Substitutions in a nanobody designed against a Paenibacillaceae DUF1877 family protein

Target, the DUF1877 family protein: MSSEMINSSYYVGFEGEPELTLIYENLNDRYELRLWNGYFETLLDCMFEQVTDQSGILYEYSIYEGWYEESPWEIKNIKEAIQLFKSFDATKLTEDRVKVSKNIIATLPALASDIVTFLEQAITNGNRVFIVYE

Starting nanobody (VHH): DVQLVESGGGLVQAGGSLRLSCAASGFTFSMYRMYWGRQAPGKGREWVSGIWAGSGFTAYAKSVKGRFTISRDNAKNTLYLQMNNLKPEDTALYYCARKNLGYKGVKYWGQGTQVTVSS

Structure prediction before any mutation:
């Protein structure tokens, strides 16, 4: 007996483009948050503008490793990742700092919130979380 | 049209230094993350260094950290790579690239400039 709980709302309209998936699973259930990888990269780039600690996900991203080197890639410190995505501050975005469309930027607050919720649910259940790049 | 033109390569003895330049045109240079990559004979392309737009954060591959320095001059639409303490294993075709949003790889890169490090 197994089930999959999949949120792919951030990938709609990007079929054929690179996909980034957050995954956790327990014995019988699999939970996925699927998004266009351009959203994920834009979100991380914006947080580079906002945070001083380049560790974990930001560090691996900055040196082109992590899930780009090996996929699936485990988020070793889920609490650190939660704090990272909670640090996102949409009020600090400007056109001069981020080279993406206003439509992409407008999506980031909801995406950051949904990532936090996803990670919080995983940690509450004691699950490991992986990043998959395709 | 996006154009990236590298220069500054050449023959240098081990322990020497070179400074590479990349002239960019056809896009708003200051708004894009830029990379240096290299390709040694008979090998795949290797990411070397990146510099973010806005913040100016820099990152380096482990093999070059401490020896190479990436920089940019947005007023001149030019990307630089200062290479110090060069080693024979740094021999490669060096190219600059503009980050392609969402993709691991790069879509826009120059023809490259040859760096040859002799022992």
């Amino acid at each position: 007996m197994s089930s999959e709980m999949i949120n792919s709302s951030y990938y709609v309209g990007f079929e054929g483009e690179p996909e980034l998936t957050l995954i956790y699973e327990n014995l019988n259930d699999r939970y996925e948050l699927r998004l266009w990888n351009g959203y994920f990269e834009t979100l991380l780039d914006c947080m580079f503008e906002q945070v001083t600690d380049q560790s974990g996900i930001l560090y691996e991203y900055s040196i082109y490793e992590g899930w780009y080197e090996e996929s699936p890639w485990e988020i070793k410190n889920i609490k650190e990742a939660i704090q990272l995505f909670k640090s996102f501050d949409a009020t600090k975005l400007t056109e001069d700092r981020v080279k993406v469309s206003k439509n992409i930027i407008a999506t980031l607050p909801a995406l950051a919130s949904d990532i936090v919720t996803f990670l919080e649910q995983a940690i509450t259940n004691g699950n490991r979380v992986f990043i998959v790049y395709e | 049209d996006v154009q990236l033109v590298e220069s500054g390569g050449g023959l240098v003895q081990a322990g020497g230094s070179l400074r590479l330049s990349c002239a960019a045109s056809g896009f708003t240079f200051s708004m894009y993350r830029m990379y240096w990559g290299r390709q040694a004979p008979g090998k795949g392309r290797e990411w070397v260094s990146g510099i973010w737009a806005g913040s100016g954060f820099t990152a380096y591959a482990k093999s070059v950290k401490g020896r190479f320095t990436i920089s940019r001059d947005n007023a001149k639409n030019t990307l630089y790579l200062q290479m110090n303490n060069l080693k024979p294993e740094d021999t490669a075709l060096y190219y600059c690239a503009r980050k392609n949003l969402g993709y691991k790889g790069v879509k826009y890169w120059g023809q490259g400039t040859q760096v040859t490090v002799s022992s």

The site combines a helical surface, including target E41, D45, F48 and E49, with loops and strands that carry E17, Y64, Y68 and Y133. Numbering is sequential along each chain and follows no antibody scheme. All structures and binding effects described here are computed, and none has been measured. Each mutant is compared with the parent sequence, the best design up to that point, which is replaced only when a mutant ranks higher.

The first mutant, L101P with G102F, ranks far lower than the starting nanobody. In the parent's CDR3, L101 rests against target W36 and G38, and the G102 backbone hydrogen-bonds to target N37 and E41. The mutant has no reliable bound model. Proline's rigidity or the replacement of flexible glycine may distort this loop.

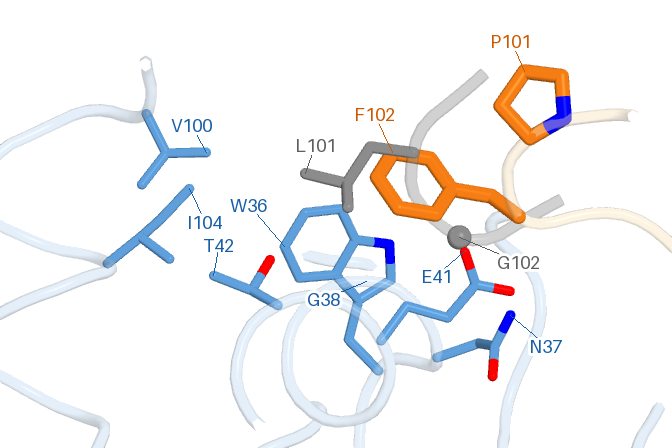
L101P and G102F near target W36, N37, G38 and E41, with old side chains gray, new ones orange and target residues blue. Each close-up shows one of several predicted models, with close polar atoms joined by dashes; the text goes by what most predictions agree on, which may be fewer bonds.

M31V, R33H and N100T together leave predicted affinity about unchanged. In CDR1, H33 hydrogen-bonds to target D45, replacing arginine's salt bridge there and its bond to target Y61, while binder W52 loses its own bond to D45. Binder residue 31 moves from target K99 to D96 and V100, and binder S30 gains a bond to D96, which may offset the losses. Binder residue 100 stays peripheral.

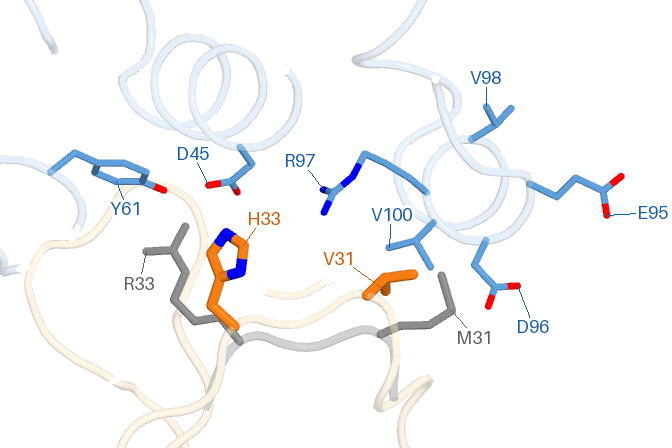
M31V and R33H beside target D45, Y61, D96 and V100.

The CDR2 mutant S55Y with F57Y ranks about level with the parent sequence. Y55 keeps serine's contact with target E49 and adds a backbone hydrogen bond to target R97. Y57 gives up target Q54 but bonds to the backbone of target F48 and E49. The added contacts bring no evident benefit, and neither substitution is kept.

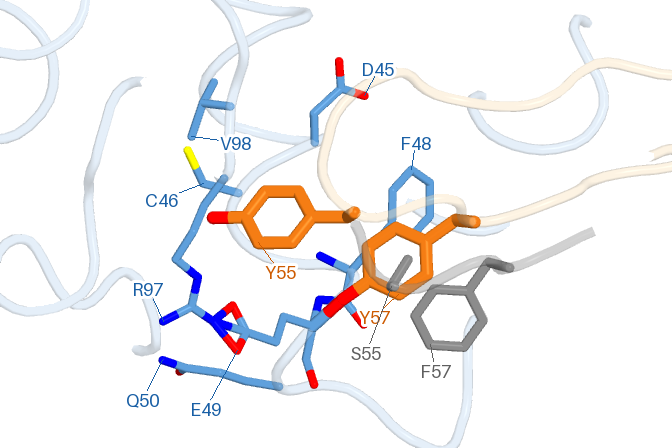
S55Y and F57Y beside target F48, E49 and R97.

With W52R and F57V, predicted affinity decreases sharply. Both original CDR2 rings lie against target F48, and W52 also hydrogen-bonds to target D45. The mutant cannot be placed with confidence, plausibly because arginine cannot replace tryptophan's broad aromatic surface, although valine may contribute.

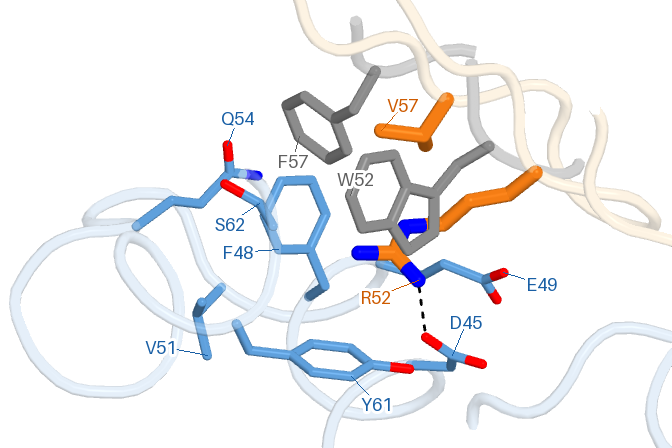
W52R and F57V near target D45, F48, Q54 and S62.

N100P with G105S ranks lower. Binder residue 100 only grazes target E41 in either form, but the backbone hydrogen bond from G105 to target Y64 disappears. Either substitution could restrict the CDR3 conformation that supports this bond.

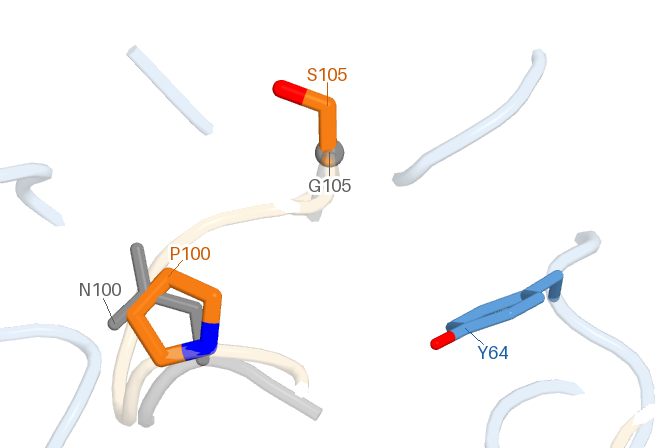
N100P and G105S near target Y64.

R33K with F57N ranks far higher and becomes the parent sequence. K33 preserves the salt bridge to target D45 and the hydrogen bond to target Y61, without arginine's packing against that ring. N57 still touches target F48, loses target Q54 and adds a hydrogen bond to the F48 backbone. A compact polar side chain may suit this spot, but Y57 makes a similar bond without a gain, and neither substitution is tested alone.

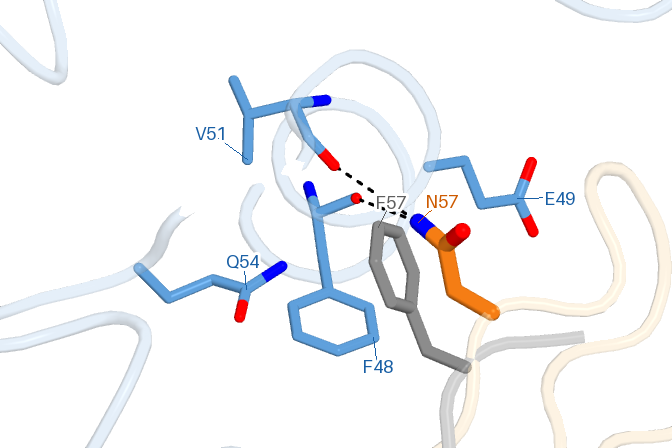
F57N beside target F48, E49, V51 and Q54.

M31D with G102E brings a large decrease in predicted affinity and yields no dependable complex. In the parent, M31 contacts target D96 and V100, and G102 bonds to target N37 and E41. Each new carboxylate would sit near an acidic target residue, so repulsion is plausible, as is crowding at position 102.

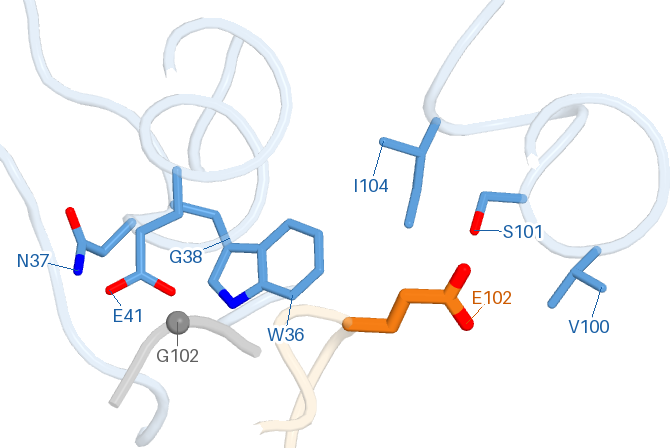
G102E, laid onto the earlier design's pose, near target W36, N37, G38 and E41.

The mutant combining S55F, A59L and G102E ranks far lower, and its binding mode is uncertain. Three small binder residues are enlarged: S55 beside target E49, A59 against target S62, and G102 at target N37 and E41. Because an earlier mutant accommodates tyrosine at 55, a clash at 59 or 102 seems more likely.

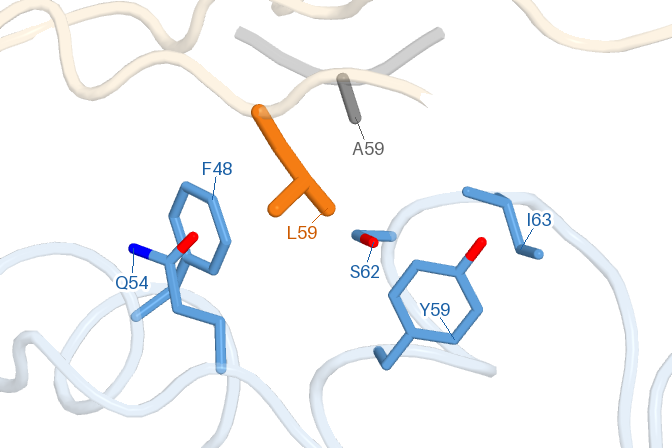
A59L near target F48, Y59, S62 and I63.

Predicted affinity decreases steeply with W52R and L101D, and no trustworthy pose emerges. The parent's W52 spans target D45, F48, E49 and S62, while L101 covers target W36 and G38. Charged replacements probably fit these packing sites poorly, and aspartate would also lie near target E41.

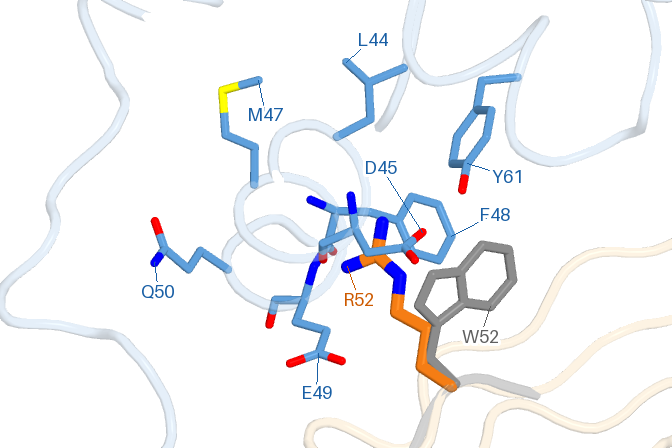
W52R, laid onto the earlier design's pose, near target D45, F48, E49 and Y61.

Y35W with L101H ranks far lower. Binder Y35 lies against target Y64 in the parent, and L101 against target W36 and G38. The larger indole or the polar imidazole may disturb this fit, but the mutant's model is too uncertain to show how.

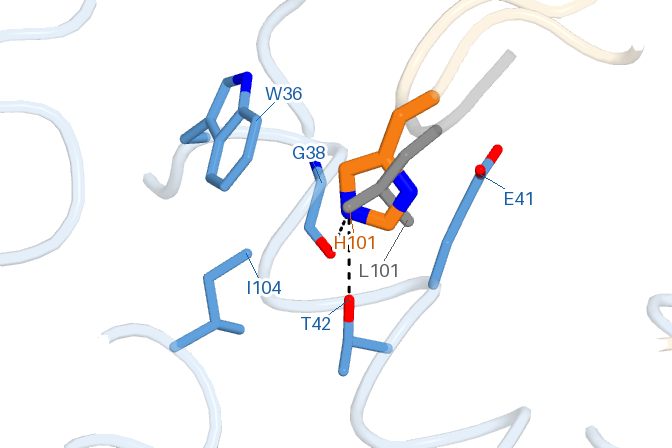
L101H near target W36, G38, E41 and T42.

For N57R with K104L, predicted affinity decreases markedly. R57 retains the hydrogen bond to the target F48 backbone. L104 still lies against target Y68 and Y133 but loses lysine's bonds to target Y64 and the Y68 backbone, and binder Y35 leaves Y64. These losses suggest that position 104 matters more, despite a new bond from binder K33 to Y64.

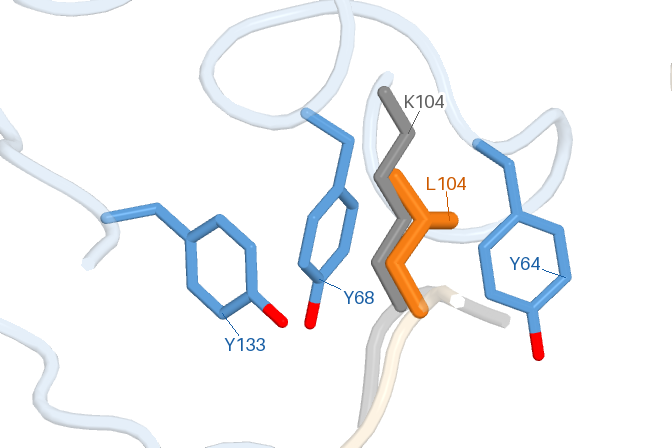
K104L among target Y64, Y68 and Y133.

T58A, N100E and L101T together rank higher, and all three enter the parent sequence. Binder residues 58 and 100 remain at the fringe, near target F48 and E41 respectively. T101 keeps leucine's contact with target G38 but not W36, and framework K62 gains a contact with target I63. These modest changes do not clearly explain the improvement.

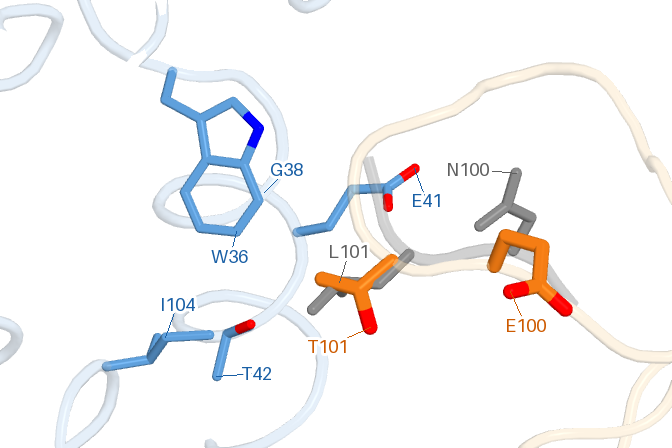
L101T and N100E near target W36, G38, E41 and T42.

S55R with Y103D ranks far lower. R55 bonds to the backbone of target E49, but D103 loses tyrosine's hydrogen bond to target E17 and its packing against target P18. Neighbouring G102 also loses both backbone bonds, to target N37 and E41. The tyrosine probably steadies the loop, and aspartate may additionally be repelled by E17 and E41.

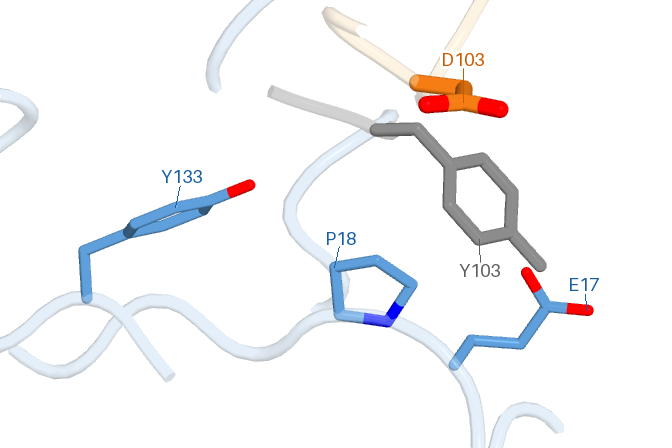
Y103D near target E17, P18 and Y133.

With A53P and G54S, predicted affinity increases, and this mutant becomes the parent sequence. Neither original residue engages the target appreciably. P53 only brushes target E49, but S54 forms a backbone hydrogen bond to it, and binder S55 adds bonds through both backbone and side chain. Binder M31 also gains contact with target K99. The pair may shape CDR2 to present its donors to the glutamate.

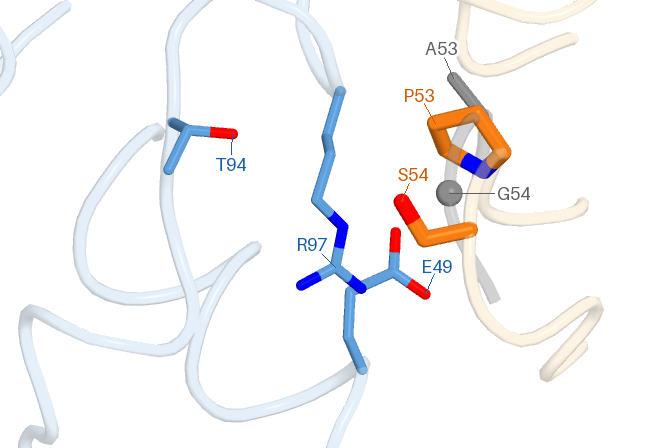
A53P and G54S beside target E49, T94 and R97.

The mutant Y32W with Y103G ranks lower. Either ring at binder position 32 rests against target K99. G103, however, gives up the bond to target E17 and most contact with P18, while binder T101 leaves target G38 and G102 loses its two bonds. This again suggests that Y103 supports the adjoining loop.

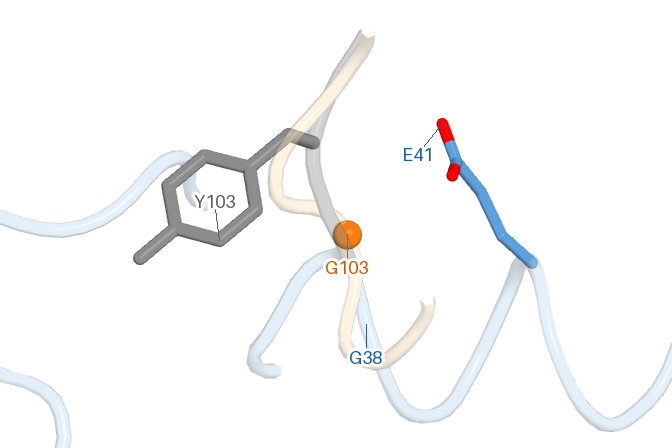
Y103G near target G38 and E41, with the old binder laid onto the new pose.

K33M with K104Y decreases predicted affinity greatly. Uncharged M33 makes neither the salt bridge to target D45 nor the bond to target Y61. Y104 lies among target Y64, Y68 and Y133 but keeps only the backbone bond to Y133. A salt bridge from binder K62 to target E65 also disappears, and new bonds from binder Y35 and K99 apparently do not compensate.

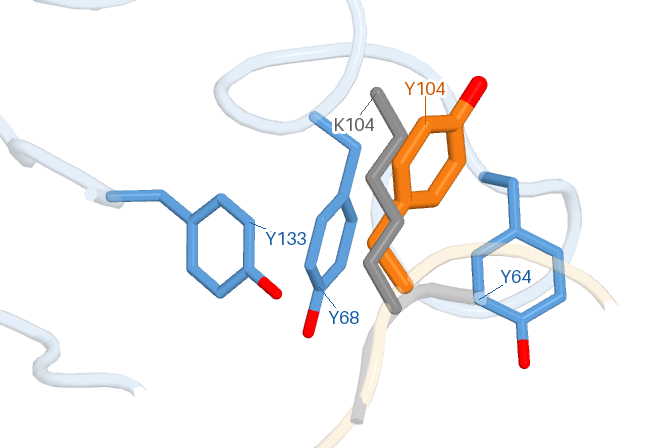
K104Y among target Y64, Y68 and Y133.

T101E with G102F ranks far lower. E101 exchanges contact with target G38 for a salt bridge to target R97. F102 reaches target W36, S101 and I104 but lacks glycine's bonds to target N37 and E41. Binder M31, Y32 and Y35 also lose contacts, suggesting that the altered CDR3 displaces the nanobody.

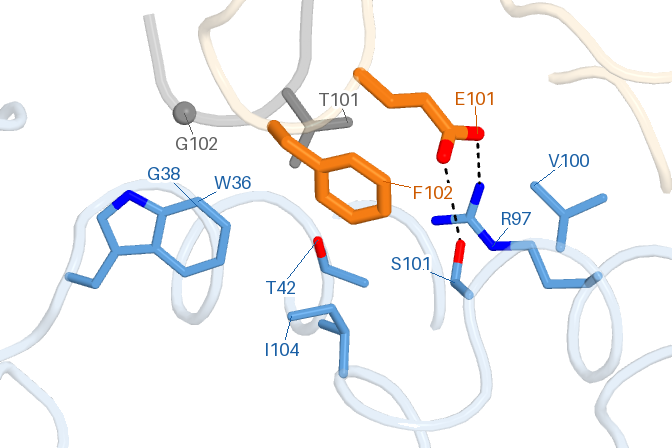
T101E and G102F near target W36, G38, R97, S101 and I104.

The best design carries R33K, A53P, G54S, F57N, T58A, N100E and L101T. It ranks far higher than the starting nanobody, and its interface is predicted with confidence.

Final nanobody: DVQLVESGGGLVQAGGSLRLSCAASGFTFSMYKMYWGRQAPGKGREWVSGIWPSSGNAAYAKSVKGRFTISRDNAKNTLYLQMNNLKPEDTALYYCARKETGYKGVKYWGQGTQVTVSS

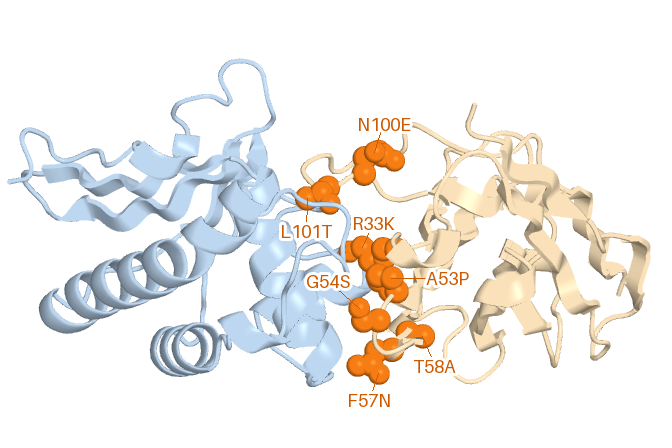
The final complex, with the target pale blue, the binder pale orange and side chains that differ from the start as orange spheres.

The predictions favor a binder that meets this target's acidic helical surface with positive charges and hydrogen-bond donors. Binder K33 pairs with target D45, binder K99 pairs with target E41, and serines at 54 and 55, following P53, bond to target E49. Beside them, W52 supplies a broad aromatic face and N57 a compact amide at target F48. In CDR3, the favored pattern is threonine at 101, glycine at 102, tyrosine at 103 reaching target E17 and P18, and lysine at 104 bonding among target Y64, Y68 and Y133. Binder Y35 and W47 also support target Y64, while positions 31, 55 and 100 appear more tolerant of change.

The predictions disfavor replacing binder W52, G102, Y103 or K104, removing the polar group at 33, or placing an acid, proline or histidine at 101. Every mutant with such a change ranks lower, although each contains other substitutions, so the individual effects remain inferences.